Q: The target is V-type proton ATPase subunit D, with this sequence: MSGKDRIEIFPSRMAQTIMKARLKGAQTGRNLLKKKSDALTLRFRQILKKIIETSFVTLDEAIKITNRRVNAIEHVIIPRIERTLAYIITELDEREREEFYRLKKIQEKKKILKEKSEKDLEQRRAAGEVLEPANLLAEEKDEDLLFE

The starting design is a 77-residue minibinder: SYDAQFAEDAAARKKLRKIARETKSPEIKNLAEEFVLALQYADVFTRIFGDPGNEDGFDEKMAKLQKIKAEMDELAQ

How does it sit on the target?

A: The structures are predictions, and every outcome is computed from their interfaces rather than measured. The binder lays three helices against a largely helical site. Its second helix runs along the site, placing Leu31 and Phe35 against target Leu40 and Leu59, and Phe45 and Phe49 around target Ala26. Its first helix brings Glu8 and Asp9 to target Arg69, while its third touches target Arg22, Leu32 and Lys36. This design is the initial baseline, and any variant that improves on the baseline replaces it.

Q: What does p.Ile28Val+p.Phe35Leu do?

A: The pair is computed to be strongly favorable, and both substitutions enter the baseline. In the binder's second helix, Val28 only grazes target Ile47 and Glu53, where isoleucine packs. Leu35 keeps the phenylalanine's contacts with target Leu40, Ala62 and Ile63 but gives up Leu59, which binder Ile19 now reaches. Smaller hydrophobic side chains may let the helices settle together, though neither substitution can be credited alone.

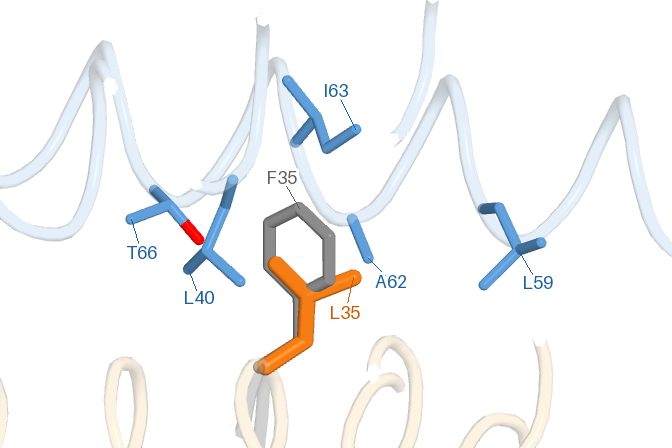
Binder p.Phe35Leu, with the old side chain gray, the new one orange, and target residues including Leu40, Leu59, Ala62 and Ile63 blue. Dashes in these pictures mark polar contacts in a single prediction; the text counts only contacts that most of the models share.

Q: What about p.Ala42Gln, further along that helix?

A: It is predicted to be harmless but no help, so the baseline stands. Glutamine keeps alanine's contact with target Arg69 and adds Leu33 and Thr66, while binder Asp9 stops packing on target Arg69 and a backbone hydrogen bond to target Arg80 disappears. The gains and losses may cancel.

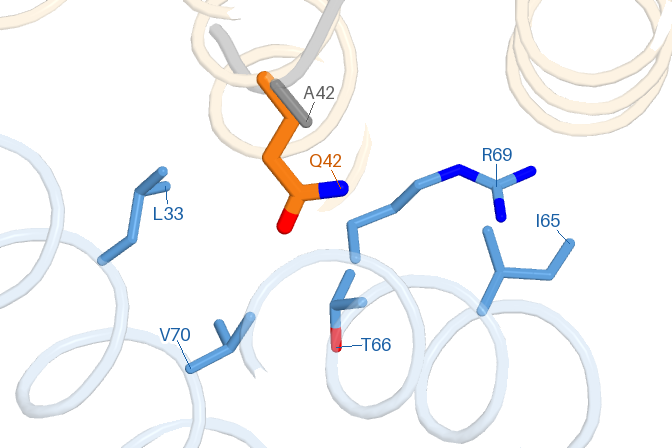
Binder p.Ala42Gln beside target Leu33, Thr66 and Arg69.

Q: How does p.Val28Gly+p.Phe49Val fare?

A: This variant is predicted to be very harmful. Glycine leaves binder position 28 with just a trace of contact with target Ile47. Near the end of the second helix, Phe49 lies across target Arg22, Gly25, Ala26 and Ile81, whereas valine reaches only Ile77. Losing the ring's broad cover is a plausible cost, and glycine may also loosen the helix.

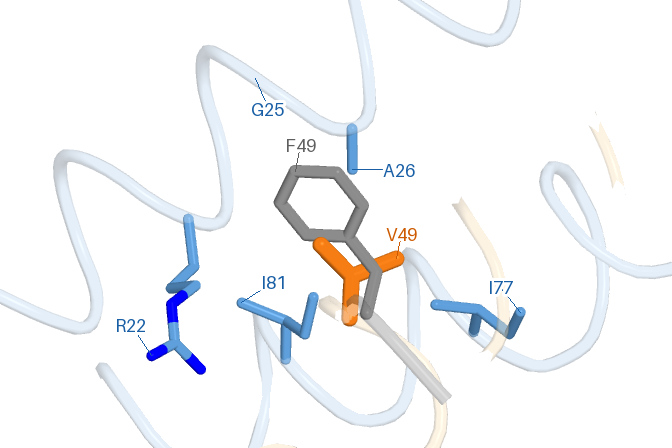
Binder p.Phe49Val with target Arg22, Gly25, Ala26, Ile77 and Ile81.

Q: And p.Val28Met+p.Glu34Gln?

A: That combination is computed to be unfavorable. Binder Met28 presses against target Glu53 and Leu59, which valine merely brushes. On the same helix, Gln34 stays on target Leu40 but lacks the charge for glutamate's salt bridges to target Lys36 and Arg43. Either added bulk or lost charge could be responsible, and this variant alone cannot separate them.

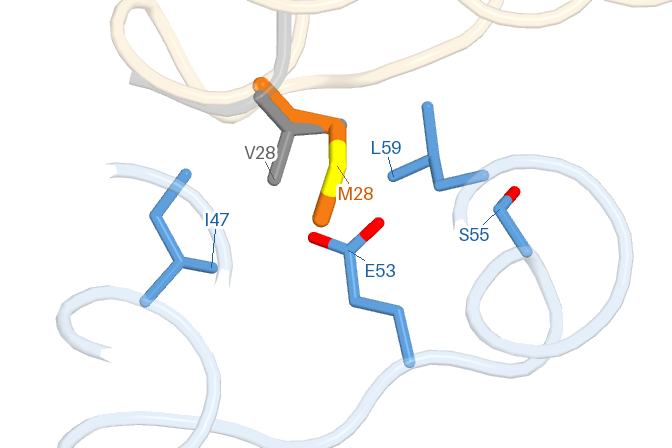
Binder p.Val28Met near target Ile47, Glu53 and Leu59.

Q: What happens with p.Leu31Arg+p.Asp51Lys?

A: Together they are predicted to be harmful. Binder Leu31 sits in a hydrophobic patch formed by target Leu40, Phe44, Ile47 and Leu59. Arginine loses Phe44 and Leu59 and brings a positive charge close to target Arg43. Binder position 51, in a loop, has no consistent target contact in either form, so the arginine is the likelier cause.

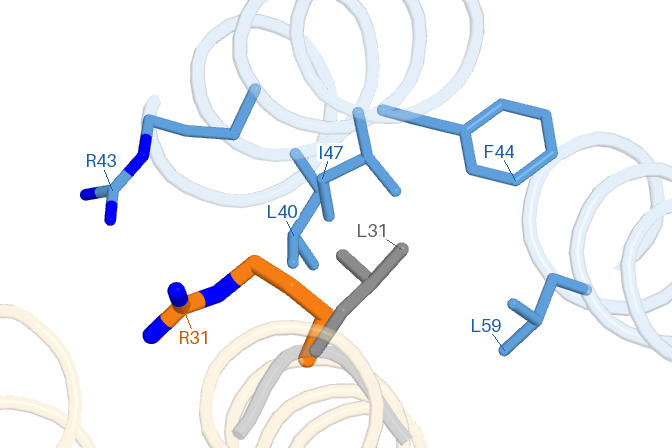
Binder p.Leu31Arg among target Leu40, Arg43, Phe44, Ile47 and Leu59.

Q: What is the prediction for p.Phe45Lys+p.Phe58His?

A: It is computed to be strongly unfavorable. Binder Phe45 covers target Ala26, Gly29, Ile73 and Ile77. Lysine retains only Gly29, adding a hydrogen bond to the backbone of target Gly25. In the binder's third helix, His58 largely loses the phenylalanine's contact with target Arg22. A charged group probably suits the nonpolar surface poorly, although both substitutions may contribute.

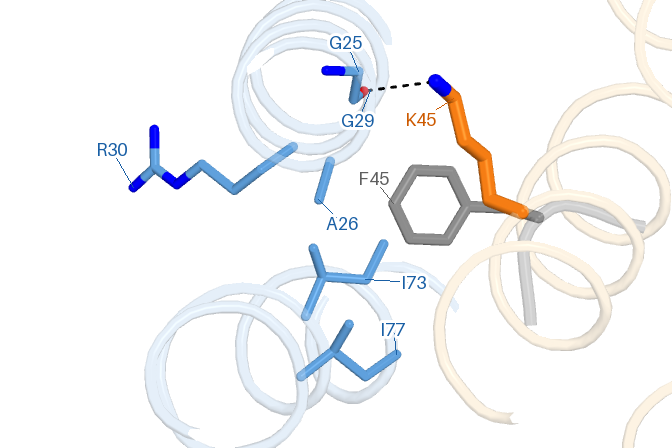
Binder p.Phe45Lys with target Gly25, Ala26, Gly29, Ile73 and Ile77.

Q: In the first helix, what does p.Glu8Lys+p.Leu16Pro do?

A: The variant is predicted to be harmful. Binder Glu8 rests on target Ile65 and forms salt bridges with Arg68 and Arg69, while lysine finds no lasting partner. Binder Pro16 only skims target Ala62, where leucine packs. Proline tends to disrupt helices, so the cost may come from the backbone as well as from reversing a charge beside arginines.

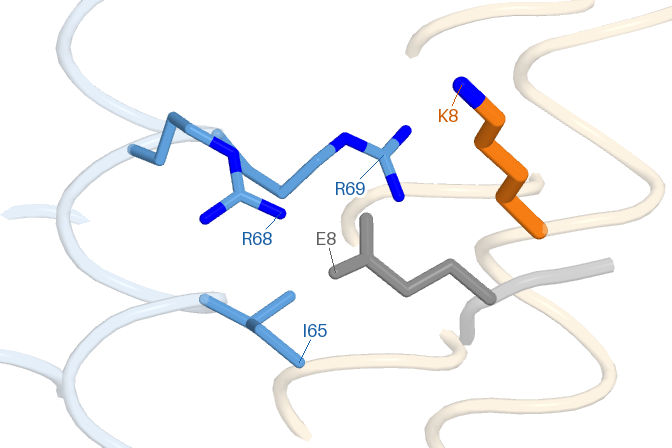
Binder p.Glu8Lys beside target Ile65, Arg68 and Arg69.

Q: How about p.Ala38Gly+p.Phe49Lys?

A: These are computed to be unfavorable by a wide margin. Binder Lys49, like valine before it, trades the ring's contacts for target Ile77 alone, and the salt bridge from binder Glu55 to target Arg22 also goes. Binder position 38 has only faint contacts either way, though glycine could weaken the second helix. Suspicion again falls on removing the ring, without isolating it.

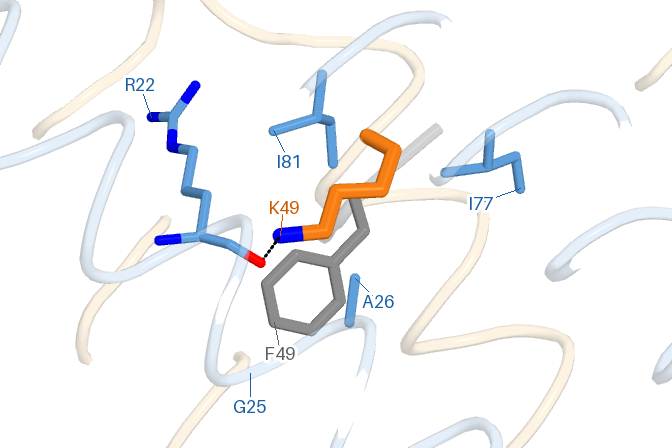
Binder p.Phe49Lys with target Arg22, Gly25, Ala26, Ile77 and Ile81.

Q: What comes of p.Glu8Ile+p.Tyr41Asn?

A: This pair is predicted to be very harmful. Binder Ile8 loses the salt bridges to target Arg68 and Arg69 and scarcely meets Ile65. In the second helix, binder Tyr41 lies against target Gly29, Leu32 and Leu33, but the short, polar asparagine just brushes Leu33. Charge pairing and nonpolar cover vanish together, and either loss could matter.

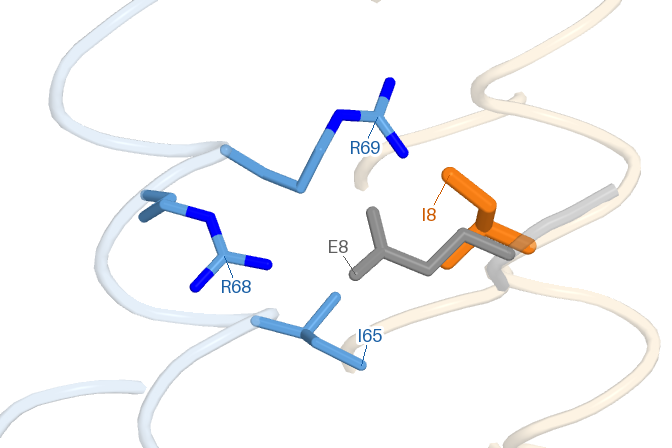
Binder p.Glu8Ile near target Ile65, Arg68 and Arg69.

Q: And p.Glu27Asp+p.Phe45Leu?

A: The pair is computed to be neutral, leaving the baseline as it is. Early in the second helix, binder Asp27 keeps glutamate's contact with target Ile47 but loses the salt bridge to Lys50. Binder Leu45 holds target Gly29 and Ile73 while releasing Ala26 and Ile77. Set beside the lysine variant, this suggests that position 45 needs hydrophobic character more than a ring.

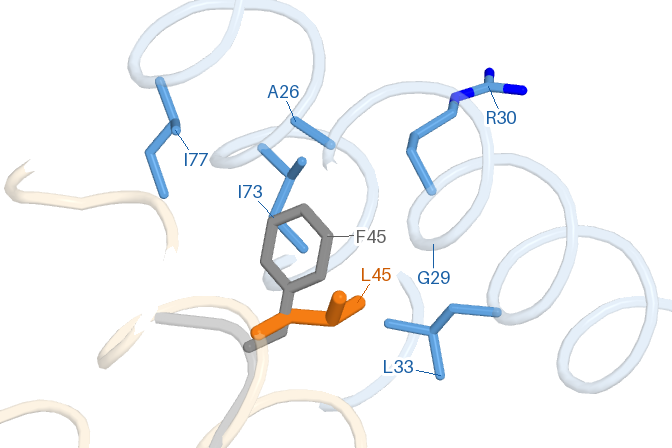
Binder p.Phe45Leu with target Ala26, Gly29, Ile73 and Ile77.

Q: What does p.Ala12Met do?

A: It is predicted to be helpful and joins the baseline. From the binder's first helix, alanine hardly reaches target Ile65, whereas methionine lies along target Thr58, Glu61, Ala62 and Ile65. The gain belongs to this substitution alone, probably because a long, flexible, nonpolar side chain fills space that alanine leaves open.

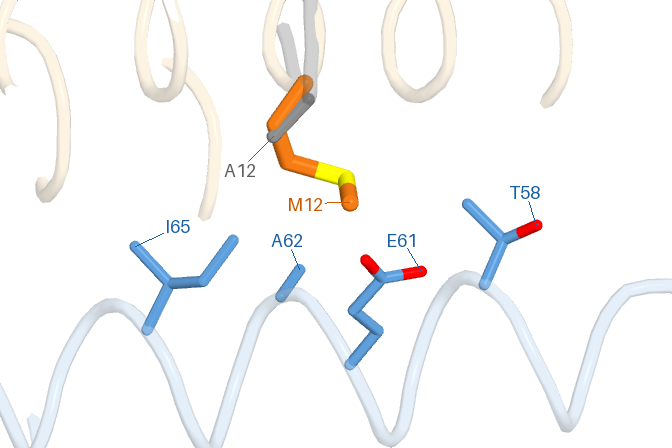
Binder p.Ala12Met beside target Thr58, Glu61, Ala62 and Ile65.

Q: What about p.Glu34Gln on its own?

A: Alone it is predicted to be harmless, with no gain to carry forward. The salt bridges to target Lys36 and Arg43 go, contact with target Leu40 stays, and binder Asp73 now pairs with target Lys36, perhaps compensating. This points to Met28 as the earlier problem, although the baseline differs.

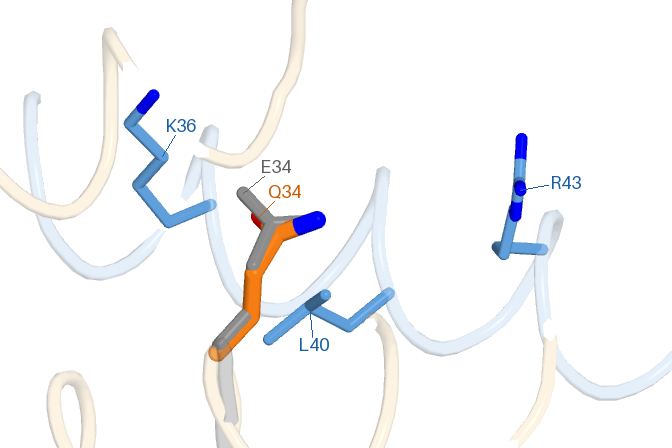
Binder p.Glu34Gln near target Lys36, Leu40 and Arg43.

Q: How does p.Phe49Tyr+p.Glu55Asn compare?

A: It is computed to be favorable, and the baseline takes both substitutions. Binder Tyr49 preserves the ring's contacts with target Arg22, Gly25, Ala26 and Ile81. In the following loop, binder Asn55 makes a hydrogen bond to target Arg22 in place of a salt bridge. These contacts do not explain the gain or show which substitution supplies it.

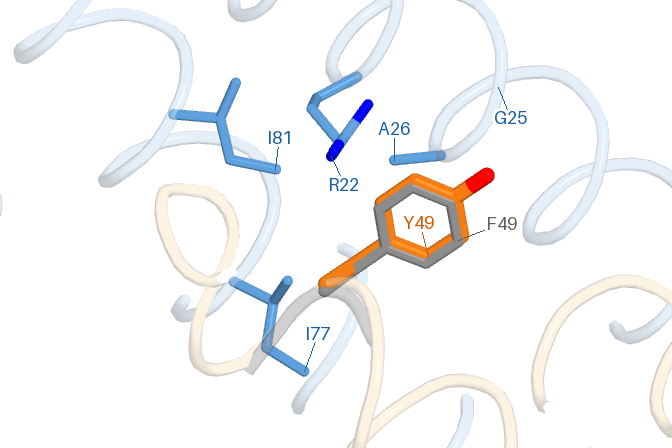
Binder p.Phe49Tyr with target Arg22, Gly25, Ala26, Ile77 and Ile81.

Q: What follows from p.Glu8Tyr+p.Lys69Met?

A: The effect is predicted to be neutral, so neither is kept. Binder Tyr8 stays on target Ile65 without glutamate's salt bridges. In the third helix, binder Met69 keeps lysine's contact with target Leu32 and adds Lys36. The salt bridges from position 8 therefore look dispensable, unless gains elsewhere mask their loss.

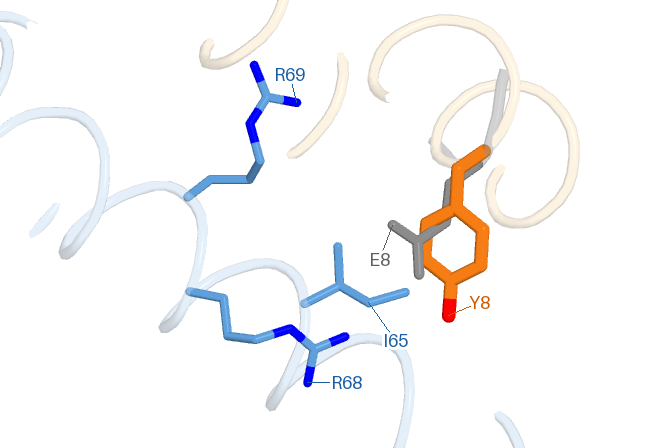
Binder p.Glu8Tyr beside target Ile65, Arg68 and Arg69.

Q: And p.Leu35Pro+p.Gly50Ala?

A: That variant is computed to be strongly unfavorable. Binder Pro35 keeps target Leu40 but loses Ala62 and Ile63, and binder Ile19 and Leu31 lose target Leu59 and Leu40, respectively. Binder position 50 only grazes target Ile77 and Arg80 with either residue. The likeliest explanation is that proline distorts the second helix within its hydrophobic contact face.

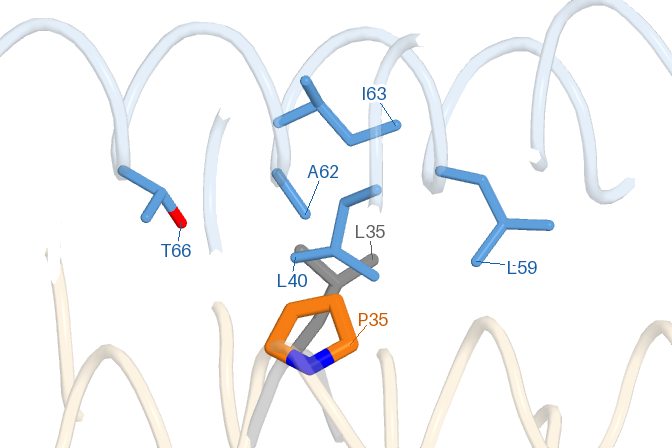
Binder p.Leu35Pro among target Leu40, Leu59, Ala62 and Ile63.

Q: What happens with p.Leu31Ala+p.Leu35Val?

A: Shortening both is predicted to be harmful. Binder Ala31 loses target Phe44 and keeps only glancing contact with Leu40, Ile47 and Leu59. Binder Val35 holds target Leu40 and Ala62 but falls short of Ile63. The patch seems underfilled, so smaller side chains are not a general advantage here.

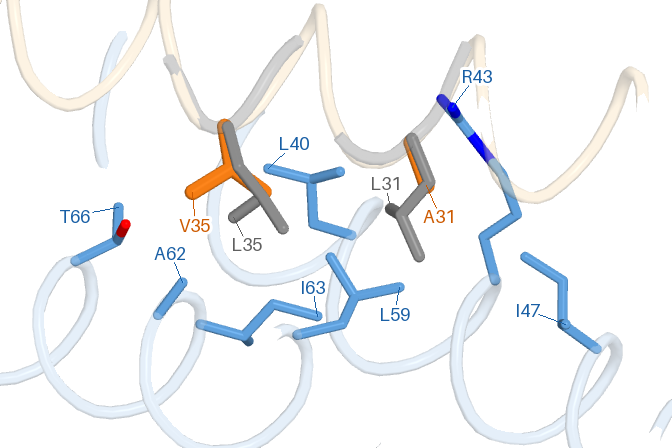
Binder p.Leu31Ala+p.Leu35Val with target Leu40, Ile47, Leu59, Ala62 and Ile63.

Q: What does p.Met12Ala do?

A: The reversal is computed to be unfavorable, so methionine stays. Its packing along target Thr58, Glu61, Ala62 and Ile65 shrinks to a light touch on Ile65. This agrees with the forward substitution and supports the idea that filling this space matters.

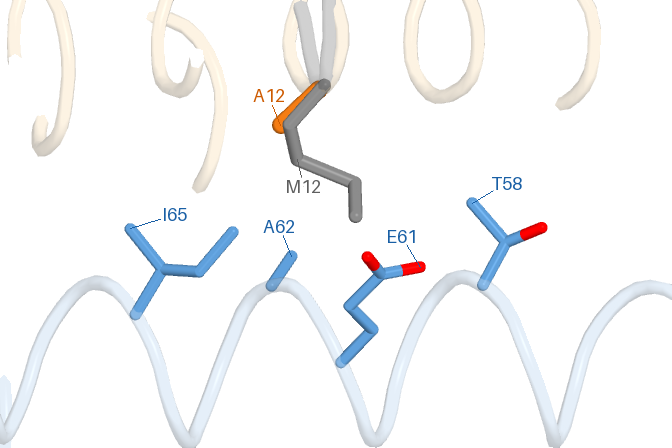
Binder p.Met12Ala beside target Thr58, Glu61, Ala62 and Ile65.

Q: How does p.Gln5Glu+p.Asp9Ser fare?

A: It is predicted to be harmless, but does not displace the baseline. In the first helix, binder Glu5 rests on target Arg69 as glutamine does, while binder Ser9 barely reaches it. That arginine loses its salt bridges to binder positions 8 and 9 and gains one to binder Asp43, suggesting that it can change partners at little cost.

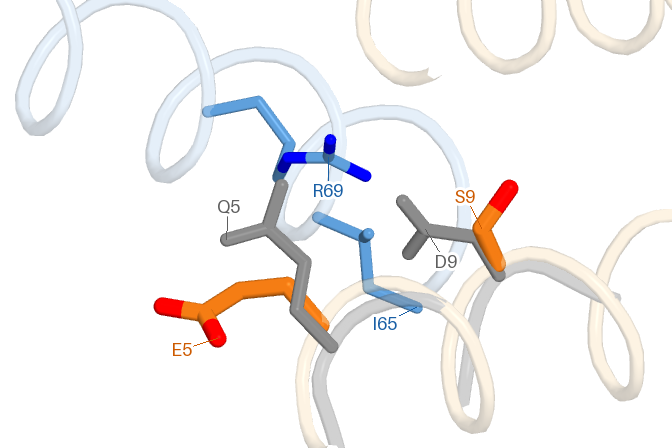
Binder p.Gln5Glu+p.Asp9Ser near target Ile65 and Arg69.

Q: Which design ranks best overall?

A: The one carrying p.Ala12Met+p.Ile28Val+p.Phe35Leu+p.Phe49Tyr+p.Glu55Asn, a combination computed to be strongly favorable relative to the start. Its modelled interface is confident, and its sequence is: SYDAQFAEDAAMRKKLRKIARETKSPEVKNLAEELVLALQYADVFTRIYGDPGNNDGFDEKMAKLQKIKAEMDELAQ

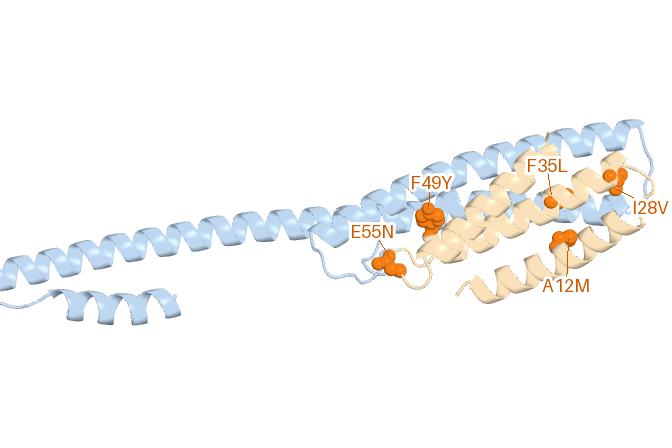
The whole final complex, with the target pale blue, the binder pale orange, and side chains that differ from the start as orange spheres.

Q: What does this target want from a binder?

A: The predictions favor a well-fitted hydrophobic face along the binder's second helix, supported by the first. The clearest evidence is for binder Met12, reaching target Thr58, Glu61, Ala62 and Ile65. Other preferences are inferred from paired substitutions. They point to leucines at binder positions 31 and 35 around target Leu40, a compact valine at 28, and phenylalanine or leucine at 45 against target Gly29 and Ile73. They also favor rings at binder positions 41 and 49, where target Gly29 and Gly25 plausibly leave room, with binder Tyr49 best alongside Asn55.

The salt bridges from binder positions 8, 9, 27 and 34 appear more negotiable. The predictions argue against positive charge at binder positions 31, 45 and 49, against proline or glycine substitutions within the contacting helices, and against trimming the main hydrophobic side chains until they no longer reach the target.